# Substitutions in an antibody Fv designed against a DUF5666 domain-containing protein

The target was a DUF5666 domain-containing protein from Chloroflexota.

Target sequence: MANSEGPVLLSGGKTVAVAGTAEAIVSASRRVKSVVIIAKSGNTNRVYVGGADVNSATNGGLSAGQSVTIESVEWLDLADIYLNVGFNGEGVDFYAVKA

Starting Fv, numbered sequentially along each chain: VH: QVQLVQSGAEVKKPGASVKVSCKASGYTFTDYHTSWVRQAPGQGLEWMGVITKDGGTRYAQKLQGRVTMTTDTSTSTAYMELRSLRSDDTAVYYCARLDDPRFDVWGQGTTVTVSS VL: DIQMTQSPSSLSASVGDRVTITCRASEDVGGELSWYQQKPGKAPKLLIYAADTLETGVPSRFSGSGSGTDFTLTISSLQPEDFATYYCQQSFPGFTFGQGTKLEIK

Backbone model:
Amino acid sequence: MANSEGPVLLSGGKTVAVAGTAEAIVSASRRVKSVVIIAKSGNTNRVYVGGADVNSATNGGLSAGQSVTIESVEWLDLADIYLNVGFNGEGVDFYAVKA
Amino acid sequence: QVQLVQSGAEVKKPGASVKVSCKASGYTFTDYHTSWVRQAPGQGLEWMGVITKDGGTRYAQKLQGRVTMTTDTSTSTAYMELRSLRSDDTAVYYCARLDDPRFDVWGQGTTVTVSS
Amino acid sequence: DIQMTQSPSSLSASVGDRVTITCRASEDVGGELSWYQQKPGKAPKLLIYAADTLETGVPSRFSGSGSGTDFTLTISSLQPEDFATYYCQQSFPGFTFGQGTKLEIK
């Protein structure tokens, strides 16, 4: 059970440096039970969220301000989540519950 | 009925600025992005930039520093201002609703002529 | 930074012909490709988005195909009202139009 004061909740953001190229949401392995991923409000193209090969053909993507929740019974690794964006520097914010 | 209605034709001298308006009706303006596209006489379409439903902007690299896109949500109106006009800015300027990935609703176009 | 190149630049065809216009992206754009029709003095009209999805109200003789870098617009049986200029436009990453293909009726 996460709370705003404890170390069990983490928050962050990811901006993708090279548009059109999938980039991991975090640089280091992080086990979480769940994550909410939110397309930044300043994005002008959709953000695509998926595995290492994510692109615009993978799914419908997230418009600015839209979100997706990814959950696991045990855990999932944030480093396995990738983003693809339409303009350099666009991306997401996220909130996660540590495993 | 969904539509975009643009301001009237403009004639400008080099060095001046122009501000084109684009009034939306028939839809919730704050649910969509608005983009601007221009077309020089006898030439193809050139994407100029986009303003998001939340006011964020991205501009074509060629136009960085000369273009500003804004909205007034109380009047459902988008604006595009192009500064330091040159003769090669003579074009028809379109606004278009962006329902990513679609530019599905277009304004009628605004002719801007830049001549000395 | 994406370049979109259409072929041919212009063509002439007869009513009833099958017409194919191509669009090539300089980089992989997945399925993020739209086609527009523009008649003289008019705003562009969306025909196809997501490479192959027909916009509501567009006649079924129009179709799109392709993915990655190579895309086609096909008109299965050309009608007199189809003479126009056609533009492809990639919509991810970013937004870029092709230079256009002018279709003239013989």
């Amino acid at each position: 059970m996460a709370n705003s004061e404890g170390p069990v909740l983490l928050s962050g953001g990811k901006t993708v440096a090279v548009a059109g190229t999938a980039e991991a949401i975090v640089s280091a392995s992080r086990r979480v039970k769940s994550v909410v991923i939110i397309a930044k409000s300043g994005n002008t193209n959709r953000v695509y969220v998926g595995g290492a090969d994510v692109n615009s053909a993978t799914n419908g993507g997230l418009s600015a301000g839209q979100s997706v929740t990814i959950e696991s019974v045990e855990w999932l690794d944030l480093a396995d989540i990738y983003l693809n964006v339409g303009f350099n520097g666009e991306g997401v914010d996220f909130y996660a519950v540590k495993a | 009925q969904v539509q975009l209605v643009q301001s009237g034709a403009e004639v400008k001298k080099p060095g001046a600025s122009v501000k084109v308006s684009c009034k939306a009706s028939g839809y919730t303006f704050t649910d969509y992005h608005t983009s601007w596209v221009r077309q020089a006489p006898g030439q193809g379409l050139e994407w100029m930039g986009v303003i998001t439903k939340d006011g964020g902007t991205r501009y074509a690299q060629k136009l960085q520093g000369r273009v500003t896109m804004t909205t007034d949500t109380s009047t459902s109106t988008a604006y595009m201002e192009l500064r330091s006009l040159r003769s090669d800015d003579t074009a028809v300027y379109y606004c278009a609703r962006l329902d990513d990935p679609r530019f599905d609703v277009w304004g009628q176009g605004t002719t801007v002529t830049v001549s000395s | 930074d994406i370049q979109m190149t259409q072929s041919p630049s212009s063509l002439s065809a007869s009513v009833g012909d099958r017409v194919t216009i191509t669009c090539r992206a300089s980089e992989d754009v997945g399925g993020e490709l739209s086609w527009y029709q523009q008649k003289p003095g008019k705003a562009p009209k969306l025909l196809i988005y997501a490479a192959d999805t027909l916009e509501t109200g567009v006649p079924s003789r129009f179709s799109g195909s392709g993915s990655g870098t190579d895309f086609t617009l096909t008109i299965s049986s050309l009608q007199p009202e189809d003479f126009a200029t056609y533009y492809c436009q990639q919509s991810f990453p970013g937004f870029t139009f092709g230079q256009g293909t002018k279709l003239e009726i013989k």

All structures and binding effects described here were computed and would have to be confirmed by experiment.

## Trial 1: heavy-chain Val50→Leu/Asp54→Ile

Both substitutions lay in CDR-H2, where Val50 rested against target Thr44 and Asp54 grazed target Ser41. The variant was predicted to bind worse than the starting design, which remained the incumbent. No reliable binding geometry emerged. Leucine may have crowded Thr44, but its effect could not be separated from that of Ile54.

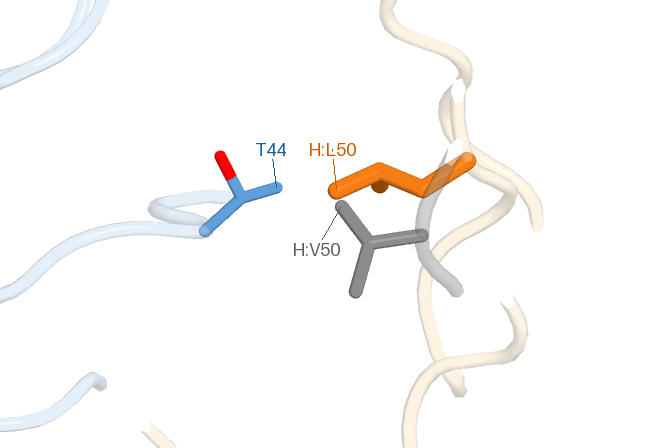
Heavy-chain Val50→Leu beside target Thr44, with the old side chain in gray, the new one in orange and the target in blue. Dashes in these pictures mark polar contacts in a single prediction; only those that persist from model to model count as bonds in the text.

## Trial 2: light-chain Phe92→Arg

Arginine replaced Phe92 of CDR-L3, which lay against target Asn45, Tyr48, Ser56, Asn84, Val85 and Gly86. This was expected to reduce affinity greatly, and the incumbent stood. The complex could not be modelled with confidence. In this loop context, a flexible, charged side chain may have been a poor replacement for the ring's broad packing.

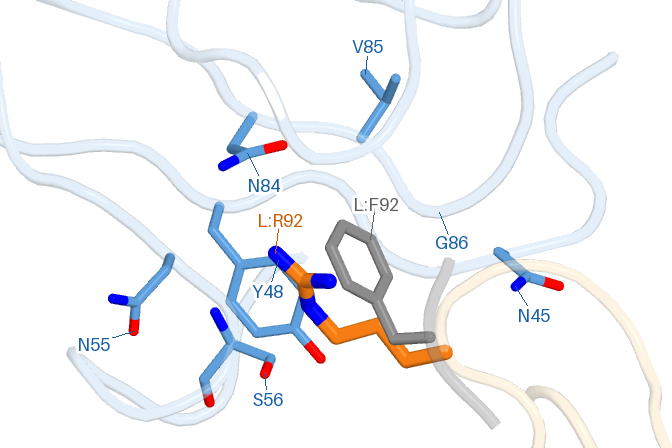
Light-chain Phe92→Arg among target Asn45, Tyr48, Ser56 and Asn84.

## Trial 3: heavy-chain Arg58→Phe

Arg58 of CDR-H2, changed here to phenylalanine, contacted target Thr44 and Phe87 and formed a salt bridge with target Glu90. The result was a far poorer predicted binder and was dropped. Its placement on the target was uncertain, but phenylalanine cannot pair with a carboxylate, so loss of the salt bridge was a plausible cause.

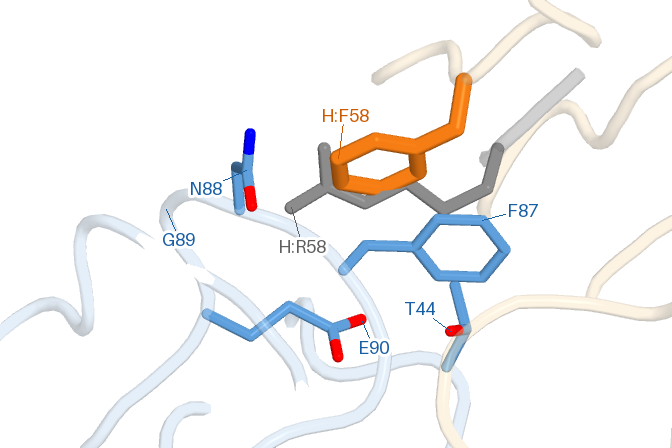
Heavy-chain Arg58→Phe near target Thr44, Phe87 and Glu90.

## Trial 4: light-chain Gly94→Phe

Phenylalanine was introduced at Gly94 of CDR-L3, whose backbone hydrogen-bonded to target Asn45 and to the backbone of target Gly86. Predicted binding was much worse, so glycine stayed. No dependable model of the new contacts was obtained. A bulky ring may have kept the loop from approaching closely enough to form those bonds.

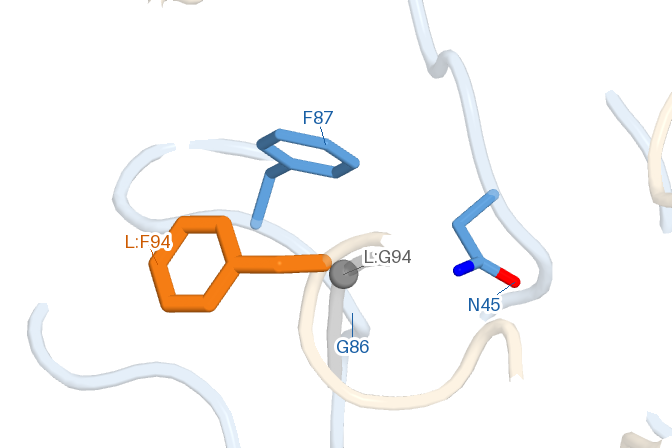
Light-chain Gly94→Phe with target Asn45, Gly86 and Phe87.

## Trial 5: heavy-chain Lys53→Arg

Lys53 of CDR-H2, which only brushed target Ala64, became arginine. The substitution was expected to enhance affinity, and the variant became the incumbent.

Arg53 hydrogen-bonded to the backbone of target Ser41, probably helped by the reach of its guanidinium group. Elsewhere, heavy-chain Asp100 exchanged its packing on target Arg46 and its bond to that residue's backbone for a hydrogen bond to target Ser63. Light-chain Gly94 lost its bond to target Gly86, so the effect may not have been purely local.

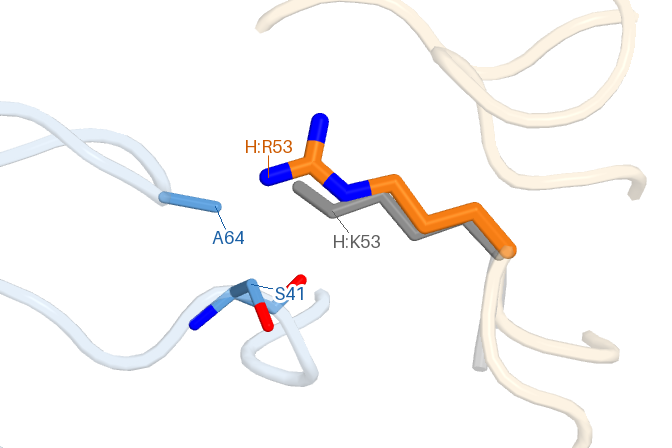
Heavy-chain Lys53→Arg near target Ser41 and Ala64, with the earlier binder superimposed on the new pose.

## Trial 6: light-chain Phe92→Arg

With heavy-chain Arg53 in place, arginine again replaced light-chain Phe92, which occupied the target surface around Tyr48, Ser56 and Asn84. The variant was predicted to bind far worse than the incumbent and was not kept. It could not be positioned reliably, suggesting that the CDR-H2 change had done little to help CDR-L3 accommodate arginine.

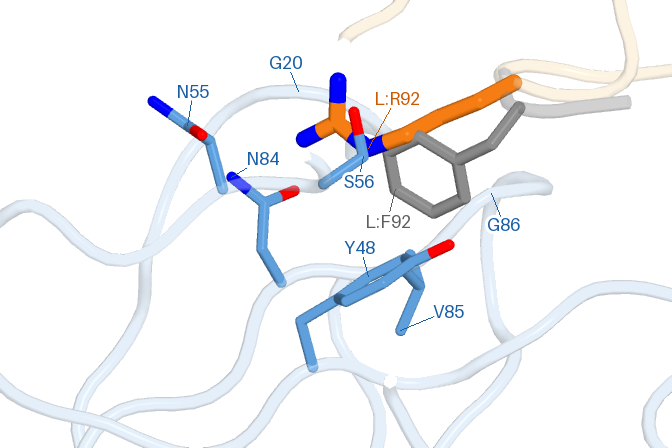
Light-chain Phe92→Arg with target Gly20, Tyr48, Ser56 and Asn84.

## Trial 7: heavy-chain Val50→Thr/light-chain Pro93→Ile

Heavy-chain Val50 touched target Thr44, and Pro93 of CDR-L3 touched target Gly86. Replacing them with threonine and isoleucine gave a better predicted binder, and both substitutions were carried forward.

Thr50, similar in size to valine, retained the Thr44 contact, while Ile93 lay against target Gly20. Heavy-chain Pro101 and light-chain Glu32 gained packing with target Arg46, and the light-chain Asp28 backbone bonded to target Ser56. Light-chain Phe92 lost contact with target Asn45, Asn84 and Val85. Removing proline's constraint may have let CDR-L3 resettle, although neither substitution was tested alone.

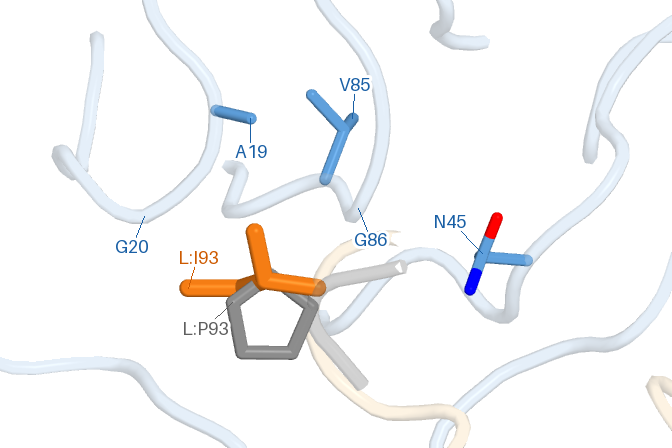
Light-chain Pro93→Ile near target Ala19, Gly20 and Gly86.

## Trial 8: light-chain Phe95→Asn

Asparagine replaced Phe95 of CDR-L3, which in the incumbent packed against target Thr44 and Asn45. A large reduction in affinity was predicted, and phenylalanine was retained. Asn95 scarcely reached Asn45. Light-chain Ile93 gained contact with target Ala19, but heavy-chain Pro101 and light-chain Glu32 lost their packing with target Arg46. The small polar side chain probably left unfilled the space that the ring had occupied.

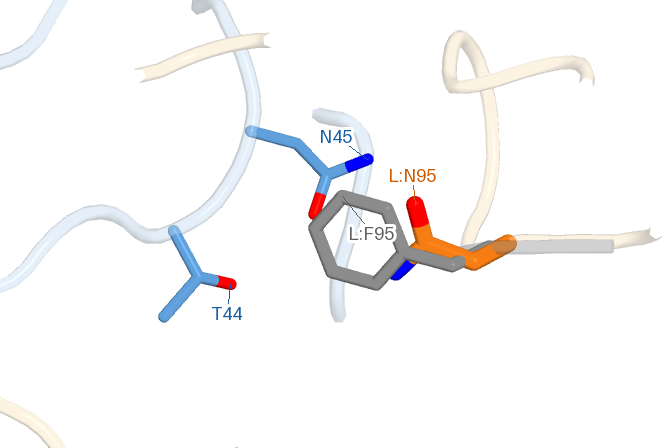
Light-chain Phe95→Asn beside target Thr44 and Asn45.

## Trial 9: heavy-chain His33→Arg/light-chain Phe92→Tyr

His33 of CDR-H1 sat against target Gly42 and Thr44 and hydrogen-bonded to the target Asn43 backbone. Light-chain Phe92 contacted target Tyr48, Asn55 and Ser56. With arginine and tyrosine at these respective positions, the Fv was predicted to bind much worse, and neither was adopted.

Arg33 bonded to the backbones of Asn43 and Thr44 but lacked histidine's packing. Tyr92 kept the Tyr48 and Ser56 contacts and bonded to target Asn84. Among other shifts, heavy-chain Leu98 and Pro101 drew away from target Thr44 and Arg46. Lost packing may have outweighed the added hydrogen bonds, but the responsible substitution could not be identified.

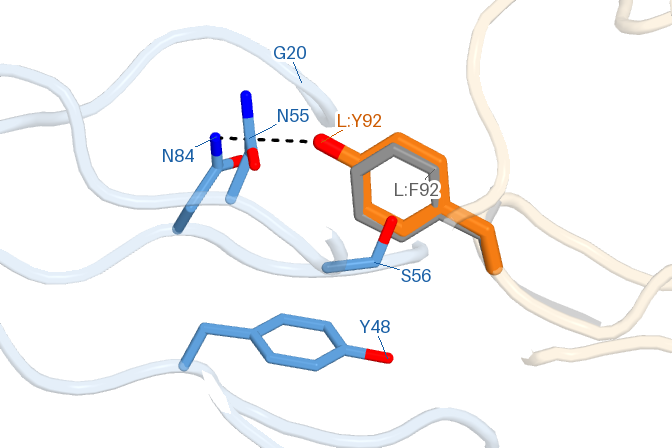
Light-chain Phe92→Tyr among target Tyr48, Asn55, Ser56 and Asn84.

## Trial 10: light-chain Ser91→Gly

Ser91 of CDR-L3, whose backbone hydrogen-bonded to target Asn45, became glycine. The variant was a poorer predicted binder, leaving the incumbent unchanged. The backbone bond survived, and contacts were gained with target Ala19, Ser56 and Ser63, while heavy-chain Pro101 lost its contact with target Arg46. These changes did not clearly explain the result; glycine may have made the loop too flexible.

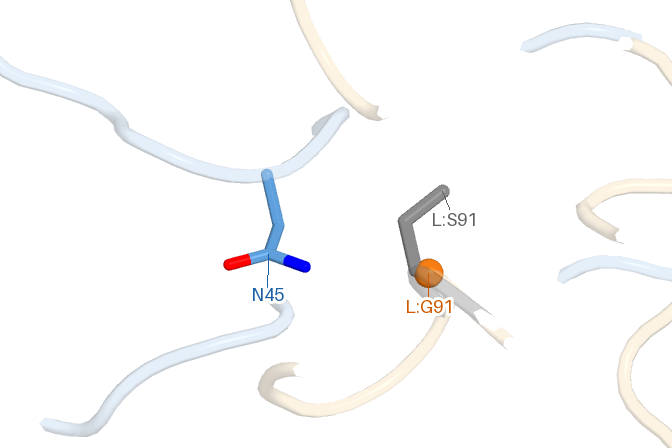
Light-chain Ser91→Gly next to target Asn45.

## Trial 11: light-chain Phe92→Arg

Arginine was placed at light-chain position 92 in the incumbent carrying heavy-chain Thr50 and Arg53 and light-chain Ile93. Here Phe92 touched target Tyr48, Asn55 and Ser56. The variant was predicted to bind far better and became the incumbent.

Arg92 preserved packing with Tyr48 and Ser56 while hydrogen-bonding to target Ser56, Asn84 and the Val85 backbone. Light-chain Asp28 now bonded to Ser56 through its side chain. Light-chain Glu32 lost a salt bridge with target Arg46, and Ile93 left target Gly20.

Only heavy-chain Val50→Thr/light-chain Pro93→Ile distinguished this variant from that of trial 6. Replacing the adjacent proline plausibly allowed arginine to reach these polar partners, though a contribution from Thr50 could not be excluded.

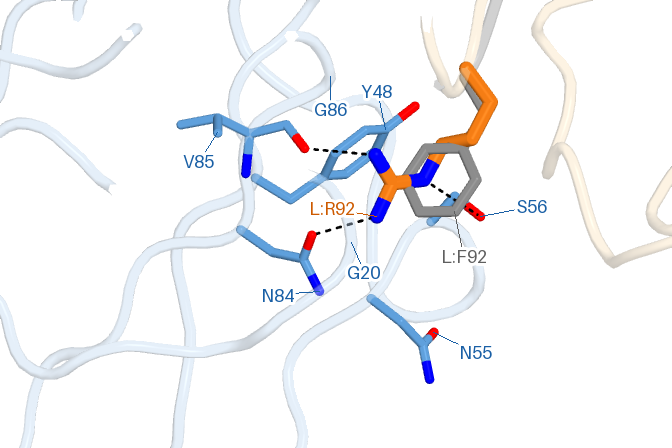
Light-chain Phe92→Arg among target Tyr48, Ser56, Asn84 and Val85.

## Trial 12: light-chain Ile93→Ser

Serine replaced Ile93 of CDR-L3, which by now rested on target Ala19. The substitution was expected to reduce affinity and was discarded. Ser93 made only glancing contact with target Ala19, Asn45 and Gly86, suggesting that nonpolar bulk mattered here beyond the mere absence of proline.

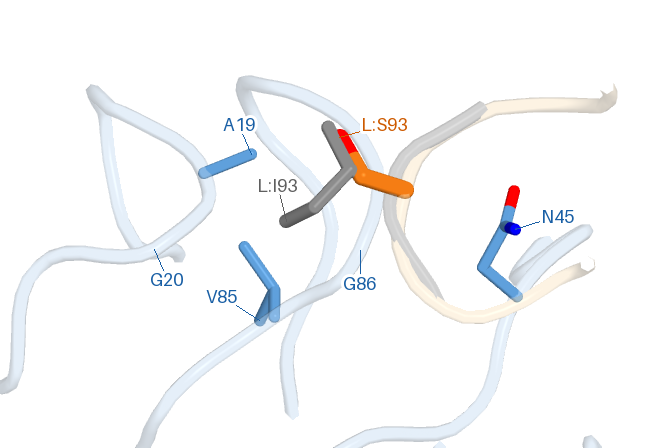
Light-chain Ile93→Ser near target Ala19, Asn45 and Gly86.

## Trial 13: heavy-chain Arg53→Tyr/Leu98→His

Arg53 of CDR-H2 contacted target Ser41 and bonded to its backbone, while Leu98 of CDR-H3 touched target Thr44. Substituting tyrosine and histidine left predicted binding about the same, and the incumbent was kept.

Tyr53 packed against and hydrogen-bonded to Ser41, and His98 added a bond to the Thr44 backbone while keeping leucine's packing. Losses elsewhere, including contacts of heavy-chain Thr52 with target Gly42 and heavy-chain Pro101 with target Arg46, may have offset any gain.

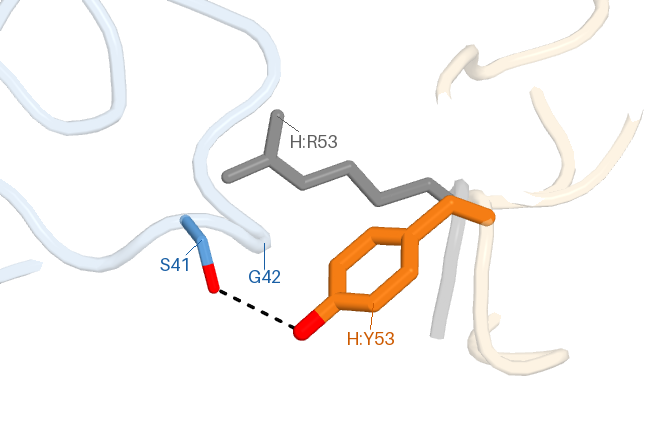
Heavy-chain Arg53→Tyr beside target Ser41 and Gly42.

## Trial 14: heavy-chain Tyr59→Asn

Tyr59 of CDR-H2, in marginal contact with target Phe87, became asparagine. No appreciable change in affinity was expected, and tyrosine stayed. Asn59 was similarly peripheral, consistent with a position that contributed little to the interface.

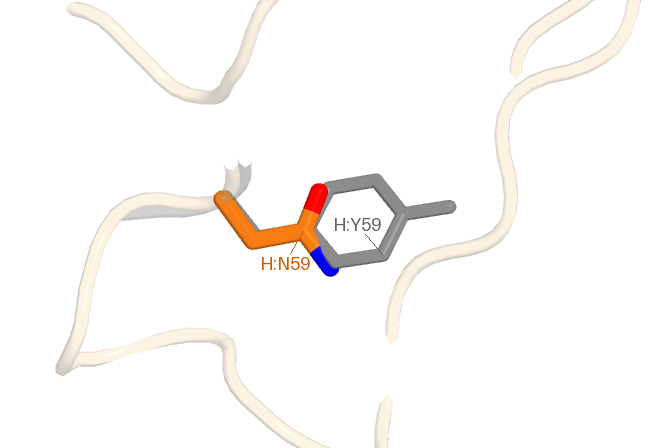
Heavy-chain Tyr59→Asn, with no target residue near enough to be drawn.

## Trial 15: light-chain Gly94→Thr

Threonine replaced Gly94 of CDR-L3, whose backbone in this incumbent bonded to target Asn45 and Gly86. The variant was predicted to bind about equally well and did not displace the incumbent. Thr94 preserved those bonds and added packing with target Phe87. Glycine therefore appeared dispensable, and the result with phenylalanine may have reflected its greater size or the earlier loop sequence.

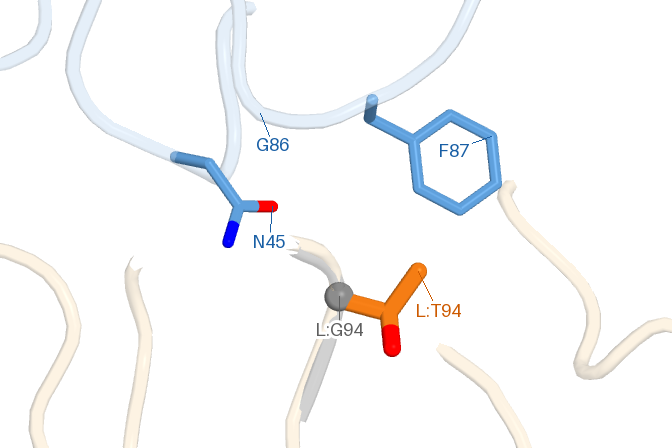
Light-chain Gly94→Thr with target Asn45, Gly86 and Phe87.

## The design with heavy-chain Val50→Thr/Lys53→Arg and light-chain Phe92→Arg/Pro93→Ile

The best design overall came from trial 11. It was predicted to bind far better than the starting Fv, and its interface was modelled with confidence.

Final sequence: VH: QVQLVQSGAEVKKPGASVKVSCKASGYTFTDYHTSWVRQAPGQGLEWMGTITRDGGTRYAQKLQGRVTMTTDTSTSTAYMELRSLRSDDTAVYYCARLDDPRFDVWGQGTTVTVSS VL: DIQMTQSPSSLSASVGDRVTITCRASEDVGGELSWYQQKPGKAPKLLIYAADTLETGVPSRFSGSGSGTDFTLTISSLQPEDFATYYCQQSRIGFTFGQGTKLEIK

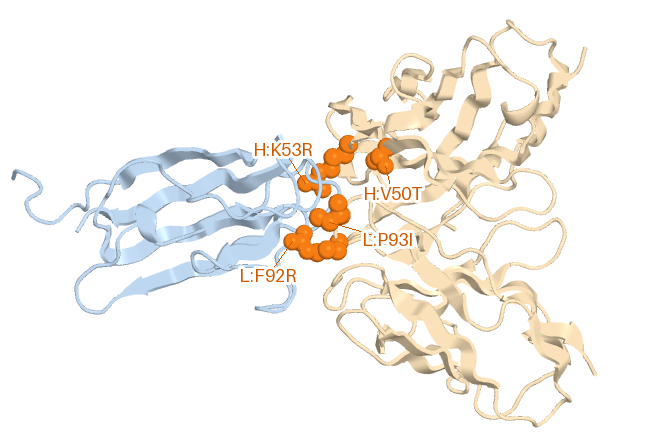
The whole final complex, with the target in pale blue, the binder in pale orange and the side chains that differ from the start as orange spheres.

The predictions favored close packing around the target loop from Ser41 to Arg46, supplied by heavy-chain His33, Thr50, Thr52, Leu98 and Pro101 and the ring of light-chain Phe95. Arginine was preferred to lysine at heavy-chain position 53, where it hydrogen-bonded to target Ser41, and tyrosine was tolerated there alongside heavy-chain His98. Heavy-chain Arg58 and Asp100 complemented the charges of target Glu90 and Arg46.

In the light chain, the models favored backbone hydrogen bonds from positions 91 and 94 to target Asn45, with serine at 91 and a small residue at 94. They also favored a nonpolar side chain at 93 against target Ala19, and arginine at 92 reaching target Ser56, Asn84 and Val85, but that arginine helped only once heavy-chain Thr50 and light-chain Ile93 were present. The predictions argued against replacing heavy-chain Arg58 with an uncharged ring, shrinking light-chain residues 91, 93 or 95, and placing a bulky aromatic at light-chain position 94.